The target, an MD-2-related lipid-recognition domain-containing protein from Calyptratae: MNIRLIWWTVIATLASKRLCGFKTKFTNLQCDEFDKPFATFKTCRLKALSRHQVSLNVHVQLHQVPVNNVTINAQLLRKGYDNGYKPFMYNNTADFCQFLKSSSRYMFWKIIFFKIVRPISNINHSCPFDHDIIVKDLILDSSMLELMPFPTNEYMVRLKVAAYNHYKAEVRVYLSIYD

The starting design, a 94-residue minibinder: DESPDEEFERVLRRINRGGDDDEEADDELIERYGDPSSIVFLVTNAKPPNPNAYRILFRFLRRLVAAGDADGARQVLDGIEFLPERDRRELDAL

Computed backbone of the complex, before any changes:
């Protein structure tokens, strides 16, 4: 019996079981405006649907359209031993208009956006944007856990949004991965 | 052409095949995806334990350090530190 074949069999079995029993849900949402004449949040709310299911709802009014210059910093943070949030694995800044058009860069964020966010939002085209930005009833489910095979803990995604080289908004999305 | 999901699955299958890949294959992957988020995401989704994942991360880390990209290097180090903990937890759950 080849020892490497035995190891690959054990690895395959472990991989097939890693998602069993874990749950995830949104736990908090914070939206900050830094240029109200440019953009404001009409909606920034979590809605509890059940004990284990929370929907995220965001509605941004754009007051100075068309918008064709957007940079987003997306950062993942994890609650540390001291209960503070610490940087964890992903911190990336992208030209969002380019991000929406192309290609292979920022694969973690791209998969999250195209698989999870785009289907329940009107961010379904590249720049320019001449309409409000709406994310309606985003709910975390098991497909998210396949993309984020992280330990049970509290996590935060921080989105810093700039347009025309000026900071416009920040969105902090809190979520829990638990048994 | 190819959707992001199809591209992800194709590249992941390449990493998951096992065995030794040559330096050219590692370099092609790093050049194609080029950013820390893509490389860390791909290799941390490989089947654990995966020696290809560690090899790719260390190779990319050396390139980021040589380029003076401290933020990129930190992201790759987080991936390197994460893999042993995930692999241990998966084994213990068995």
């Amino acid at each position: 019996m080849n020892i490497r074949l035995i190891w690959w069999t054990v690895i395959a079995t472990l991989a097939s079981k890693r998602l069993c029993g874990f749950k995830t849900k949104f736990t908090n949402l914070q939206c900050d405006e830094f240029d109200k004449p440019f953009a404001t949040f009409k909606t920034c709310r979590l809605k509890a649907l059940s004990r284990h299911q929370v929907s995220l709802n965001v509605h941004v009014q754009l007051h100075q359209v068309p918008v064709n210059n957007v940079t987003i910093n997306a950062q993942l943070l994890r609650k540390g031993y001291d209960n503070g949030y610490k940087p964890f694995m992903y911190n990336n800044t992208a030209d969002f208009c380019q991000f929406l058009k192309s290609s292979s860069r920022y694969m973690f964020w791209k998969i999250i956006f195209f698989k999870i966010v785009r289907p329940i939002s009107n961010i379904n085209h590249s720049c320019p944007f001449d309409h409000d930005i709406i994310v309606k009833d985003l709910i975390l489910d098991s497909s998210m856990l396949e993309l984020m095979p992280f330990p049970t803990n509290e996590y935060m995604v921080r989105l810093k949004v700039a347009a025309y080289n000026h900071y416009k908004a920040e969105v902090r999305v809190y979520l829990s991965i638990y048994d | 052409d190819e959707s992001p999901d199809e591209e992800f699955e194709r590249v992941l299958r390449r990493i998951n095949r096992g065995g030794d890949d040559d330096e050219e294959a590692d370099d092609e992957l790093i050049e194609r995806y080029g950013d820390p988020s893509s490389i860390v995401f791909l290799v941390t989704n490989a089947k654990p334990p995966n020696p290809n994942a560690y090899r790719i991360l260390f190779r990319f880390l050396r390139r980021l350090v040589a380029a003076g990209d401290a933020d990129g290097a930190r992201q790759v180090l987080d991936g390197i530190e994460f893999l042993p903990e995930r692999d241990r937890r998966e084994l213990d759950a068995l």

The site on the target combined a strand and adjoining loop from Phe88 to Asn92, a loop and helix from Arg105 to Phe114, and a nonpolar stretch around Leu147 and Phe150. It offered both hydrophobic side chains and backbone groups available for hydrogen bonding. The binder's third helix placed Phe41 among the target's Tyr90, Met107, Phe108, Ile111 and Leu147, while its first helix met the target helix and its fifth ran along the strand. All structures and outcomes described here were predicted by computation, and none was measured.

## Mutant 1: Pro49 and Phe82

The binder mutations Pro49→Ser/Phe82→Asn were computed to be unfavorable relative to the starting design, which remained the current lead. Pro49, in a loop, had rested against the target's Ile11, and Phe82, in the fifth helix, against its Phe88, Met89, Phe150 and Pro151. The mutant could not be placed reliably. Polar side chains probably suited these nonpolar contacts poorly, though either mutation could have been responsible.

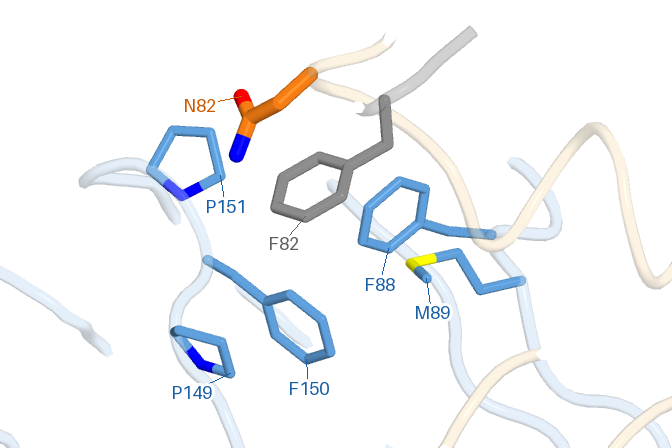
Phe82→Asn overlaid on the earlier pose, with the old side chain gray, the new one orange, and target residues Phe88, Met89 and Pro149 to Pro151 blue. The close-ups each come from a single predicted structure, whose polar contacts are dashed; the discussion ignores those that don't recur across predictions.

## Mutant 2: Lys47

Lys47→Ala was computed to be neutral and was not kept. Neither side chain at this loop position held a steady contact with the target. Elsewhere, gains such as a salt bridge from binder Glu7 to target Lys110 came with losses, including hydrogen bonds to the target's Tyr106 backbone.

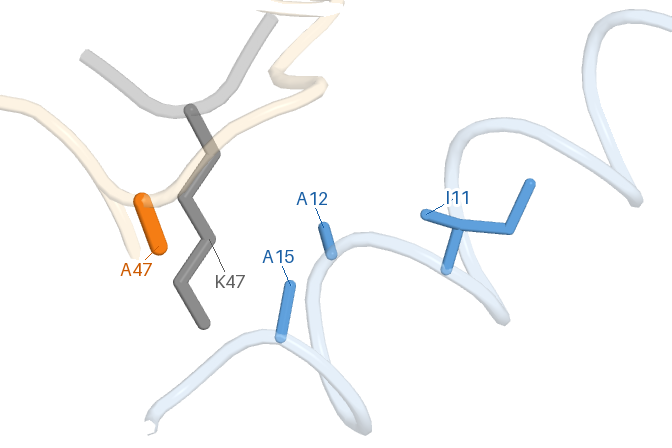
Lys47→Ala, shown with the target's Ile11, Ala12 and Ala15.

## Mutant 3: Val40

In the third helix, Val40→Tyr was computed to be unfavorable, and valine stayed. It had packed against the target's Tyr90, whereas the mutant gave no dependable binding mode. The much larger phenol ring may have lacked room beside the strand.

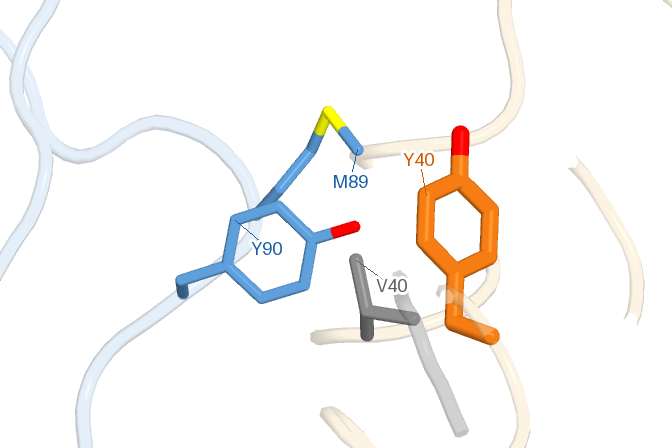
Val40→Tyr beside the target's Met89 and Tyr90.

## Mutant 4: Asp35 and Asp92

Asp35→Asn/Asp92→Glu was computed to be strongly unfavorable and was discarded. The binder's loop residue Asp35 had lain against target Arg105 and Tyr106, hydrogen bonding to the latter's backbone, while Asp92 in the fifth helix had no lasting contact. No convincing complex emerged. Loss of a negative charge near Arg105 was a plausible cause, although that mutation was not tested alone.

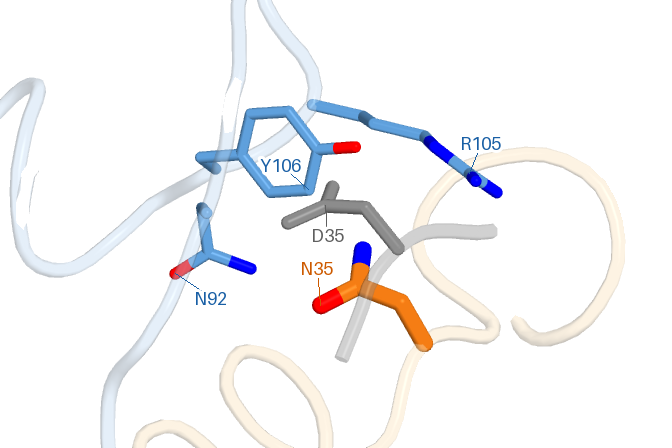
Asp35→Asn with the target's Asn92, Arg105 and Tyr106.

## Mutant 5: Pro4 and Glu90

The computed effect of Pro4→Ile/Glu90→Val was neutral, leaving the current lead in place. In the first helix, isoleucine met the same target residues as proline, Lys110 and Phe114, so either nonpolar side chain seemed adequate. In the fifth helix, Glu90 had only grazed the target's Leu14 and Arg18, and valine likewise only grazed its Ala15.

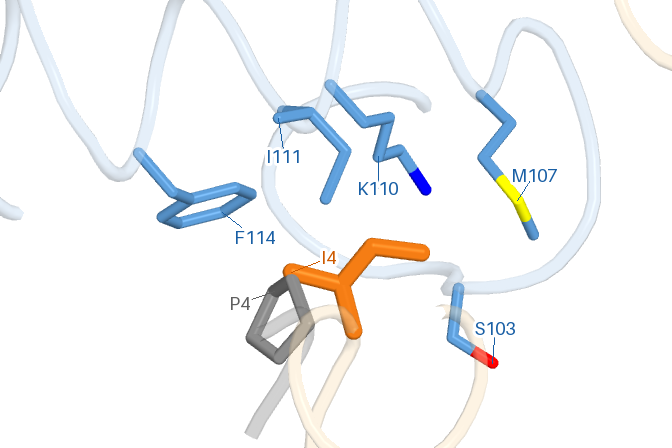
Pro4→Ile with target residues including Met107, Lys110, Ile111 and Phe114.

## Mutant 6: Phe41 and Leu94

Together, Phe41→Trp/Leu94→Trp were computed to be highly unfavorable, and neither was retained. Phe41 had occupied the target's hydrophobic cluster around Tyr90, Phe108 and Ile111, and the terminal Leu94 had touched its Leu14. The mutant's position on the target was uncertain. An indole may have been too bulky for the cluster, but the second tryptophan could also have contributed.

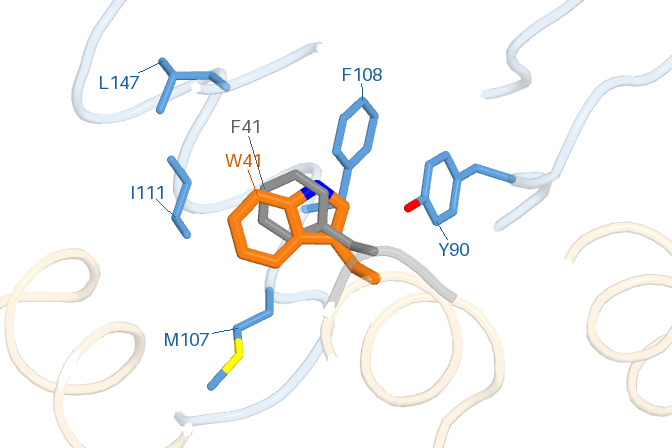
Phe41→Trp among the target's Tyr90, Met107, Phe108, Ile111 and Leu147.

## Mutant 7: Gln75 and Asp87

The fifth-helix pair Gln75→Arg/Asp87→Leu was computed to be unfavorable and was set aside. Gln75 had hydrogen bonded to the target's Asn91 backbone and to Asn92, whereas Asp87 had no regular partner on the target. A long, charged arginine may have fitted poorly against the strand, but without a trustworthy model of the complex the cause remained open.

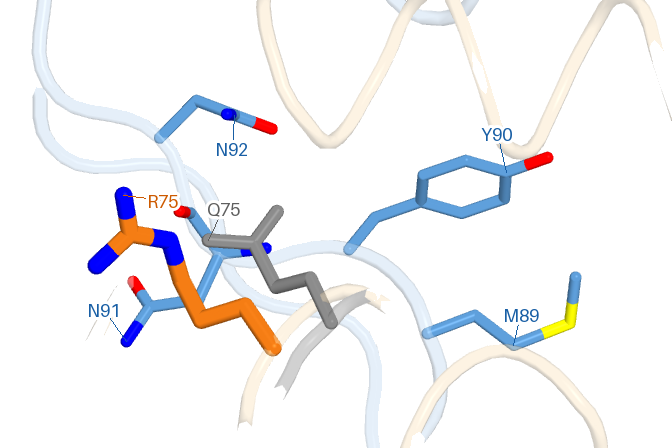
Gln75→Arg superimposed on the earlier pose, beside target residues Met89 to Asn92.

## Mutant 8: Ser38

Ser38→Asn, in the third helix, was computed to make little difference and was not adopted. Serine had hydrogen bonded to the backbone of the target's Tyr106 and Met107. Asparagine preserved these bonds and also reached the Ser104 backbone, while binder Asp35 lost its bond to Tyr106. Either compact polar residue appeared able to serve this loop.

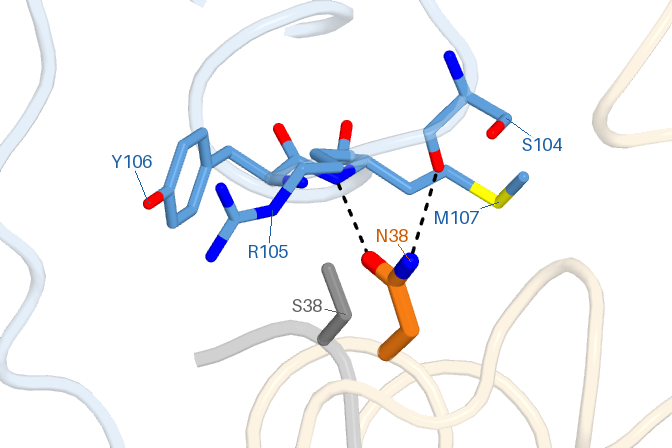
Ser38→Asn next to target residues Ser104 to Met107.

## Mutant 9: Glu7 and Asp35

For Glu7→His/Asp35→Val, the computed outcome was strongly unfavorable, so the current lead stood. Glu7 in the first helix had leaned on the target's Met107, and Asp35 had engaged its Arg105 and Tyr106. No reliable arrangement was found for the mutant. Valine lacks aspartate's charge and side-chain hydrogen bonding, which again suggested a sensitivity at position 35 without excluding an effect of the histidine.

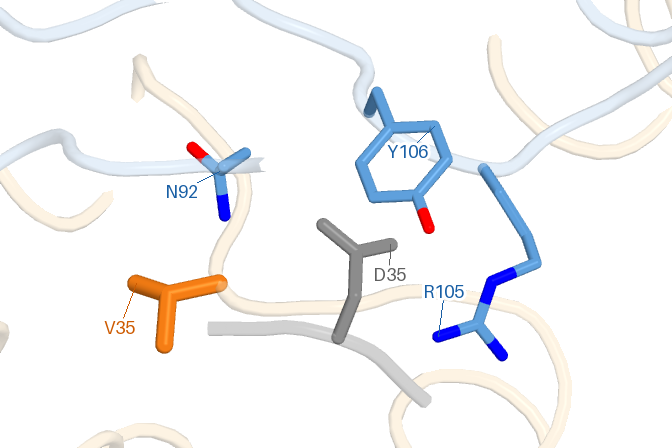
Asp35→Val laid onto the earlier pose, with the target's Asn92, Arg105 and Tyr106.

## Mutant 10: Gln75

On its own, Gln75→Met was computed to be neutral and was not carried forward. Methionine gave up glutamine's hydrogen bonds and merely brushed the target's Met89, Asn91 and Asn92. Meanwhile, binder Ser37 bonded to Asn92 and binder Glu85 met target Pro151. The glutamine's bonds thus seemed dispensable, or at least replaceable.

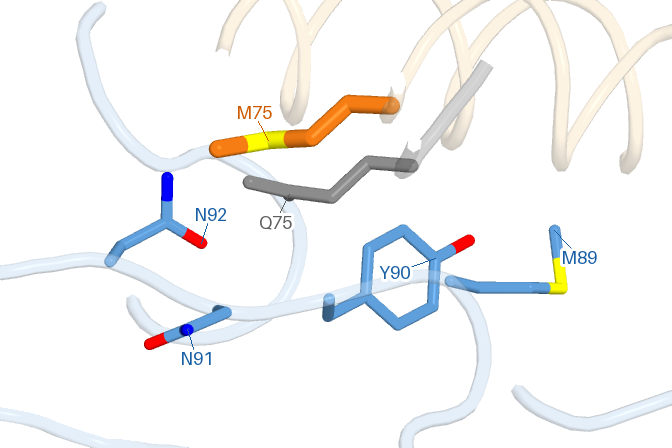
Gln75→Met alongside the target's Met89, Tyr90, Asn91 and Asn92.

## Mutant 11: Ser38 and Thr44

The third-helix pair Ser38→Ile/Thr44→Val was computed to be favorable, and this mutant became the current lead. Ile38 exchanged serine's hydrogen bonds for glancing contacts with the target's Ser104, Arg105 and Phe108. Thr44 had packed against target Met89, whereas valine lightly touched Met89, Tyr90 and Pro149.

Elsewhere, binder Asp35 moved its hydrogen bond from target Tyr106 to Asn92, and binder Glu7 and Ser37 gained bonds to target Ser104 and the Asn91 backbone, respectively. Valine, with a methyl in place of threonine's hydroxyl, may have better matched its nonpolar surroundings, but such faint contacts did not clearly explain the gain.

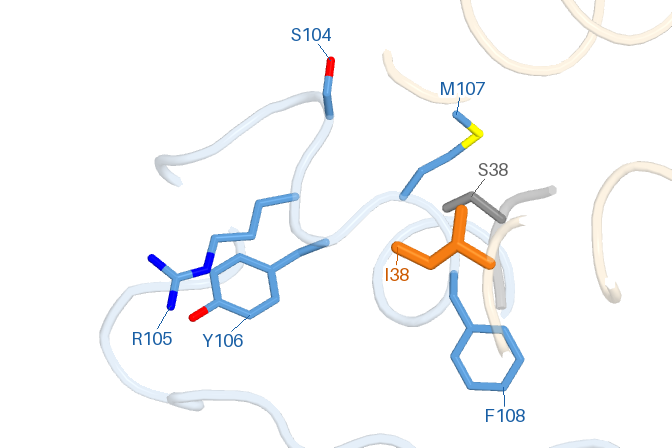
Ser38→Ile with target residues Ser104 to Phe108.

## Mutant 12: Phe82

Against the new current lead, Phe82→Leu was computed to be neutral, and phenylalanine was retained. Leucine kept contact with the target's Met89 and Phe150 but no longer reached Pro149 or Pro151. The binder shifted, and its Phe41 regained a contact with target Leu147. A smaller hydrophobic side chain apparently sufficed at position 82.

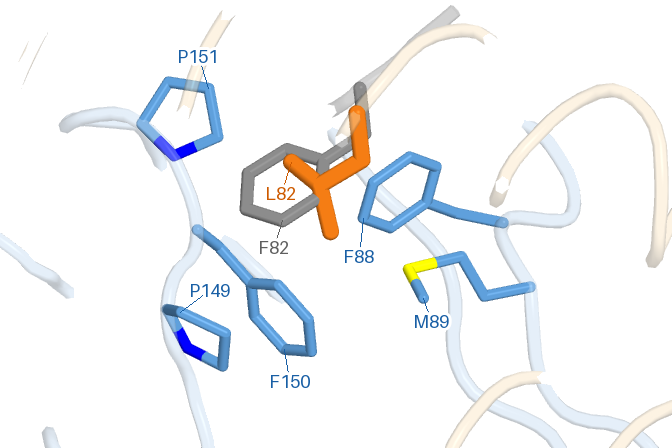
Phe82→Leu with the target's Phe88, Met89, Pro149, Phe150 and Pro151.

## Mutant 13: Asp35 and Ala93

Asp35→Glu/Ala93→Lys was computed to be unfavorable by a wide margin and was dropped. Glutamate lost aspartate's hydrogen bond to target Asn92 and only skimmed Asn92, Arg105 and Tyr106. In the fifth helix, lysine lost alanine's contact with target Arg18, and the binder as a whole shifted. With the charge at position 35 preserved, the extra length may have mattered, as may repulsion between the lysine and Arg18.

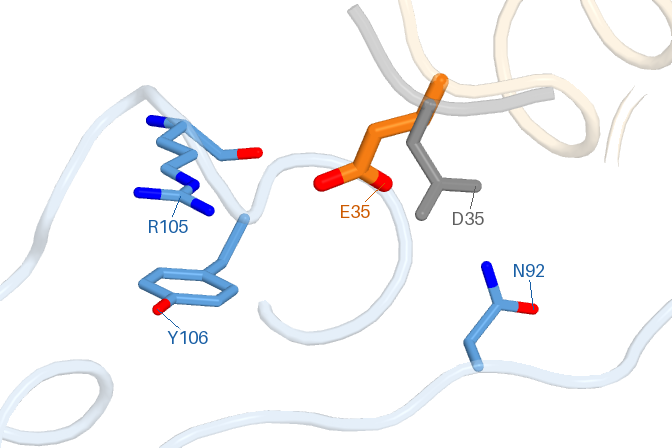
Asp35→Glu near the target's Asn92, Arg105 and Tyr106, with the old binder laid onto the new pose.

## Mutant 14: Phe41 and Asp78

A strongly unfavorable result was computed for Phe41→Leu/Asp78→Phe, and the current lead was unchanged. Phe41 had nestled among the target's Tyr90, Phe108, Ile111 and Ile112. Asp78, in the fifth helix, had contacted target Phe88 and Met89 and hydrogen bonded to the Met89 backbone. The mutant had no well-defined placement. Leucine may have underfilled the cluster, and a phenyl ring could not supply the hydrogen bond, but the two effects were not separated.

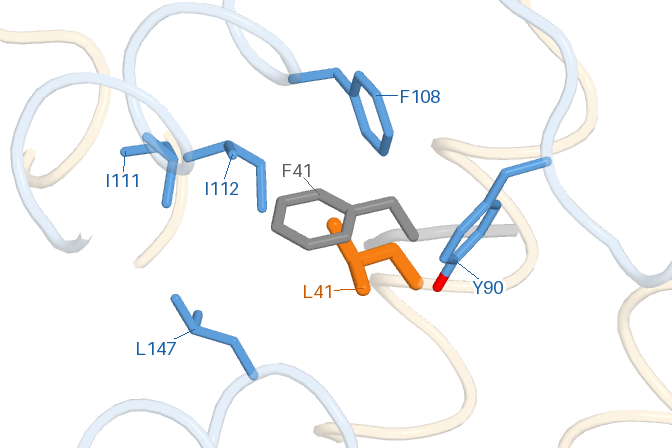
Phe41→Leu overlaid on the earlier pose, among the target's Tyr90, Phe108, Ile111, Ile112 and Leu147.

## Mutant 15: Pro4 and Ser37

Pro4→Asp/Ser37→Trp was computed to be very unfavorable and went no further. Pro4 had touched the target's Lys110 and Phe114. Ser37, in the third helix, had sat against target Tyr90 and Asn92 while bonding to the Asn91 backbone. The complex could no longer be modelled with confidence. Tryptophan plausibly crowded a space suited to serine, and aspartate may have been a poor neighbor for Phe114.

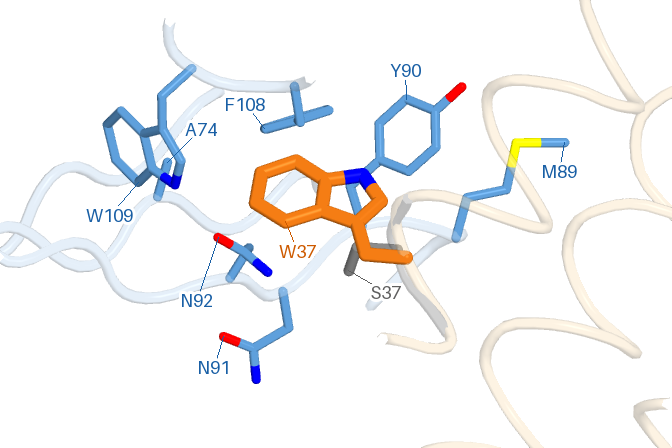
Ser37→Trp superimposed on the earlier pose, with target residues including Tyr90, Asn91, Asn92, Phe108 and Trp109.

## Mutant 16: Arg32 and Pro84

Arg32→Glu/Pro84→Met was computed to be favorable, and both mutations entered the current lead. Arg32, in the second helix, had just reached target Ser104, while glutamate made no steady contact. Neither residue at position 84, in the fifth helix, made one either. Binder Glu81 gained a salt bridge to target Arg78, and binder Gln75 a hydrogen bond to the target's Met89 backbone, as contacts with its Ser104 and Phe114 lapsed.

Direct contacts at the mutated positions did not explain the result. Added negative charge near a basic target loop, or a backbone freed from proline's constraint, might have helped.

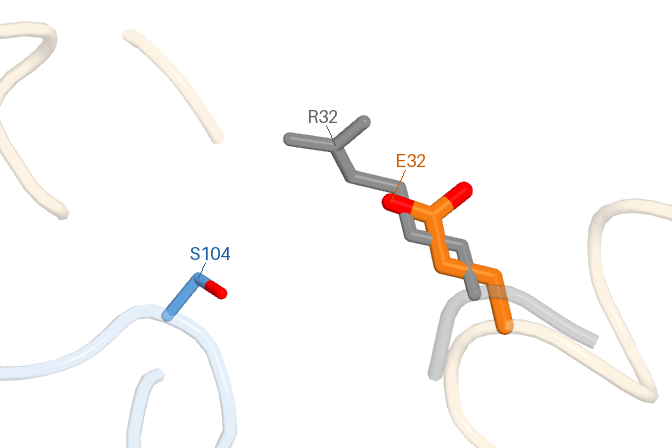
Arg32→Glu, shown with the target's Ser104.

## Mutant 17: Ile38

The reversion Ile38→Ser was computed to be strongly favorable and was kept. Isoleucine had made only marginal contact with the target's Asn92, Met107 and Phe108. Serine settled against Tyr106 and Met107 and hydrogen bonded to the backbone of Met107 and Phe108. The binder shifted, its Glu7 forming a salt bridge with target Lys110 and its Phe8 reaching target Leu147, although Val44 lost its packing against target Met89.

A small hydroxyl-bearing side chain probably satisfied backbone groups at the start of the target helix, which isoleucine could not do. This suggested that the earlier gain from Ser38→Ile/Thr44→Val owed more to valine, though that mutation was never tested alone.

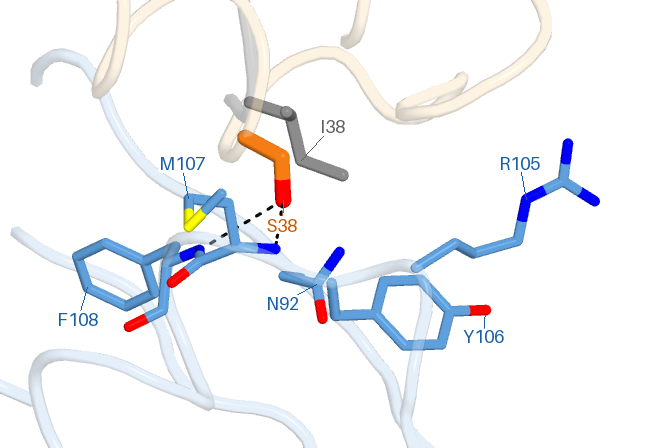
Ile38→Ser with the target's Asn92 and Arg105 to Phe108.

## The resulting design and what the site favored

The best design overall was mutant 17, which carried Arg32→Glu/Thr44→Val/Pro84→Met and was computed to be far more favorable than the start. Its sequence was: DESPDEEFERVLRRINRGGDDDEEADDELIEEYGDPSSIVFLVVNAKPPNPNAYRILFRFLRRLVAAGDADGARQVLDGIEFLMERDRRELDAL

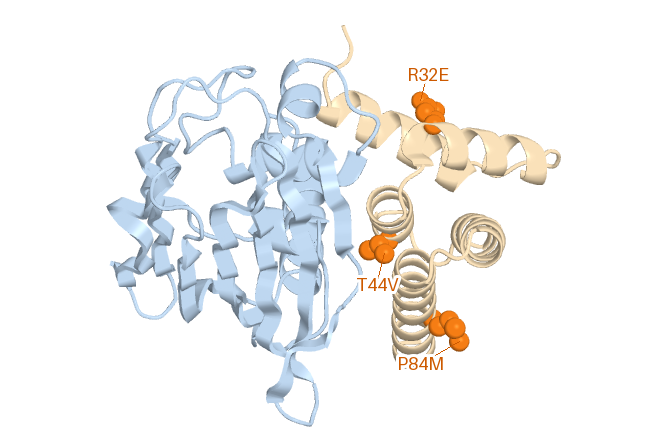
The whole final complex, with the target pale blue, the binder pale orange and the side chains that differ from the start as orange spheres.

The predictions favored a hydrophobic center bordered by compact polar side chains that bonded to the target's backbone. In the confidently modelled final interface, binder Phe41 lay against target Tyr90, Phe108, Ile111 and Leu147. Binder Phe8, Tyr33 and Leu42 covered target Met107, Val40 met target Met89 and Tyr90, and Phe82, where leucine had also been tolerated, met target Pro149 and Phe150.

Around this center, the clearest predicted preference was for serine over isoleucine at binder position 38. Binder Ser37, Arg74, Gln75 and Asp78 bonded to the target backbone at Met89 or Asn91, although methionine had been acceptable at position 75. Binder Asp35 bonded to target Asn92, and Asp5 and Glu7 paired with the target's Lys115 and Lys110. The three retained mutations lay outside the main contacts, so any benefit from each was probably indirect.

The predictions argued against tyrosine at binder position 40. With less certainty, because the mutations came in pairs, they also argued against replacing Asp35, resizing Phe41, or introducing a bulky aromatic at 37 or 78, arginine at 75 or a polar residue at 82. They favored preserving the close fit at these positions and varying the periphery.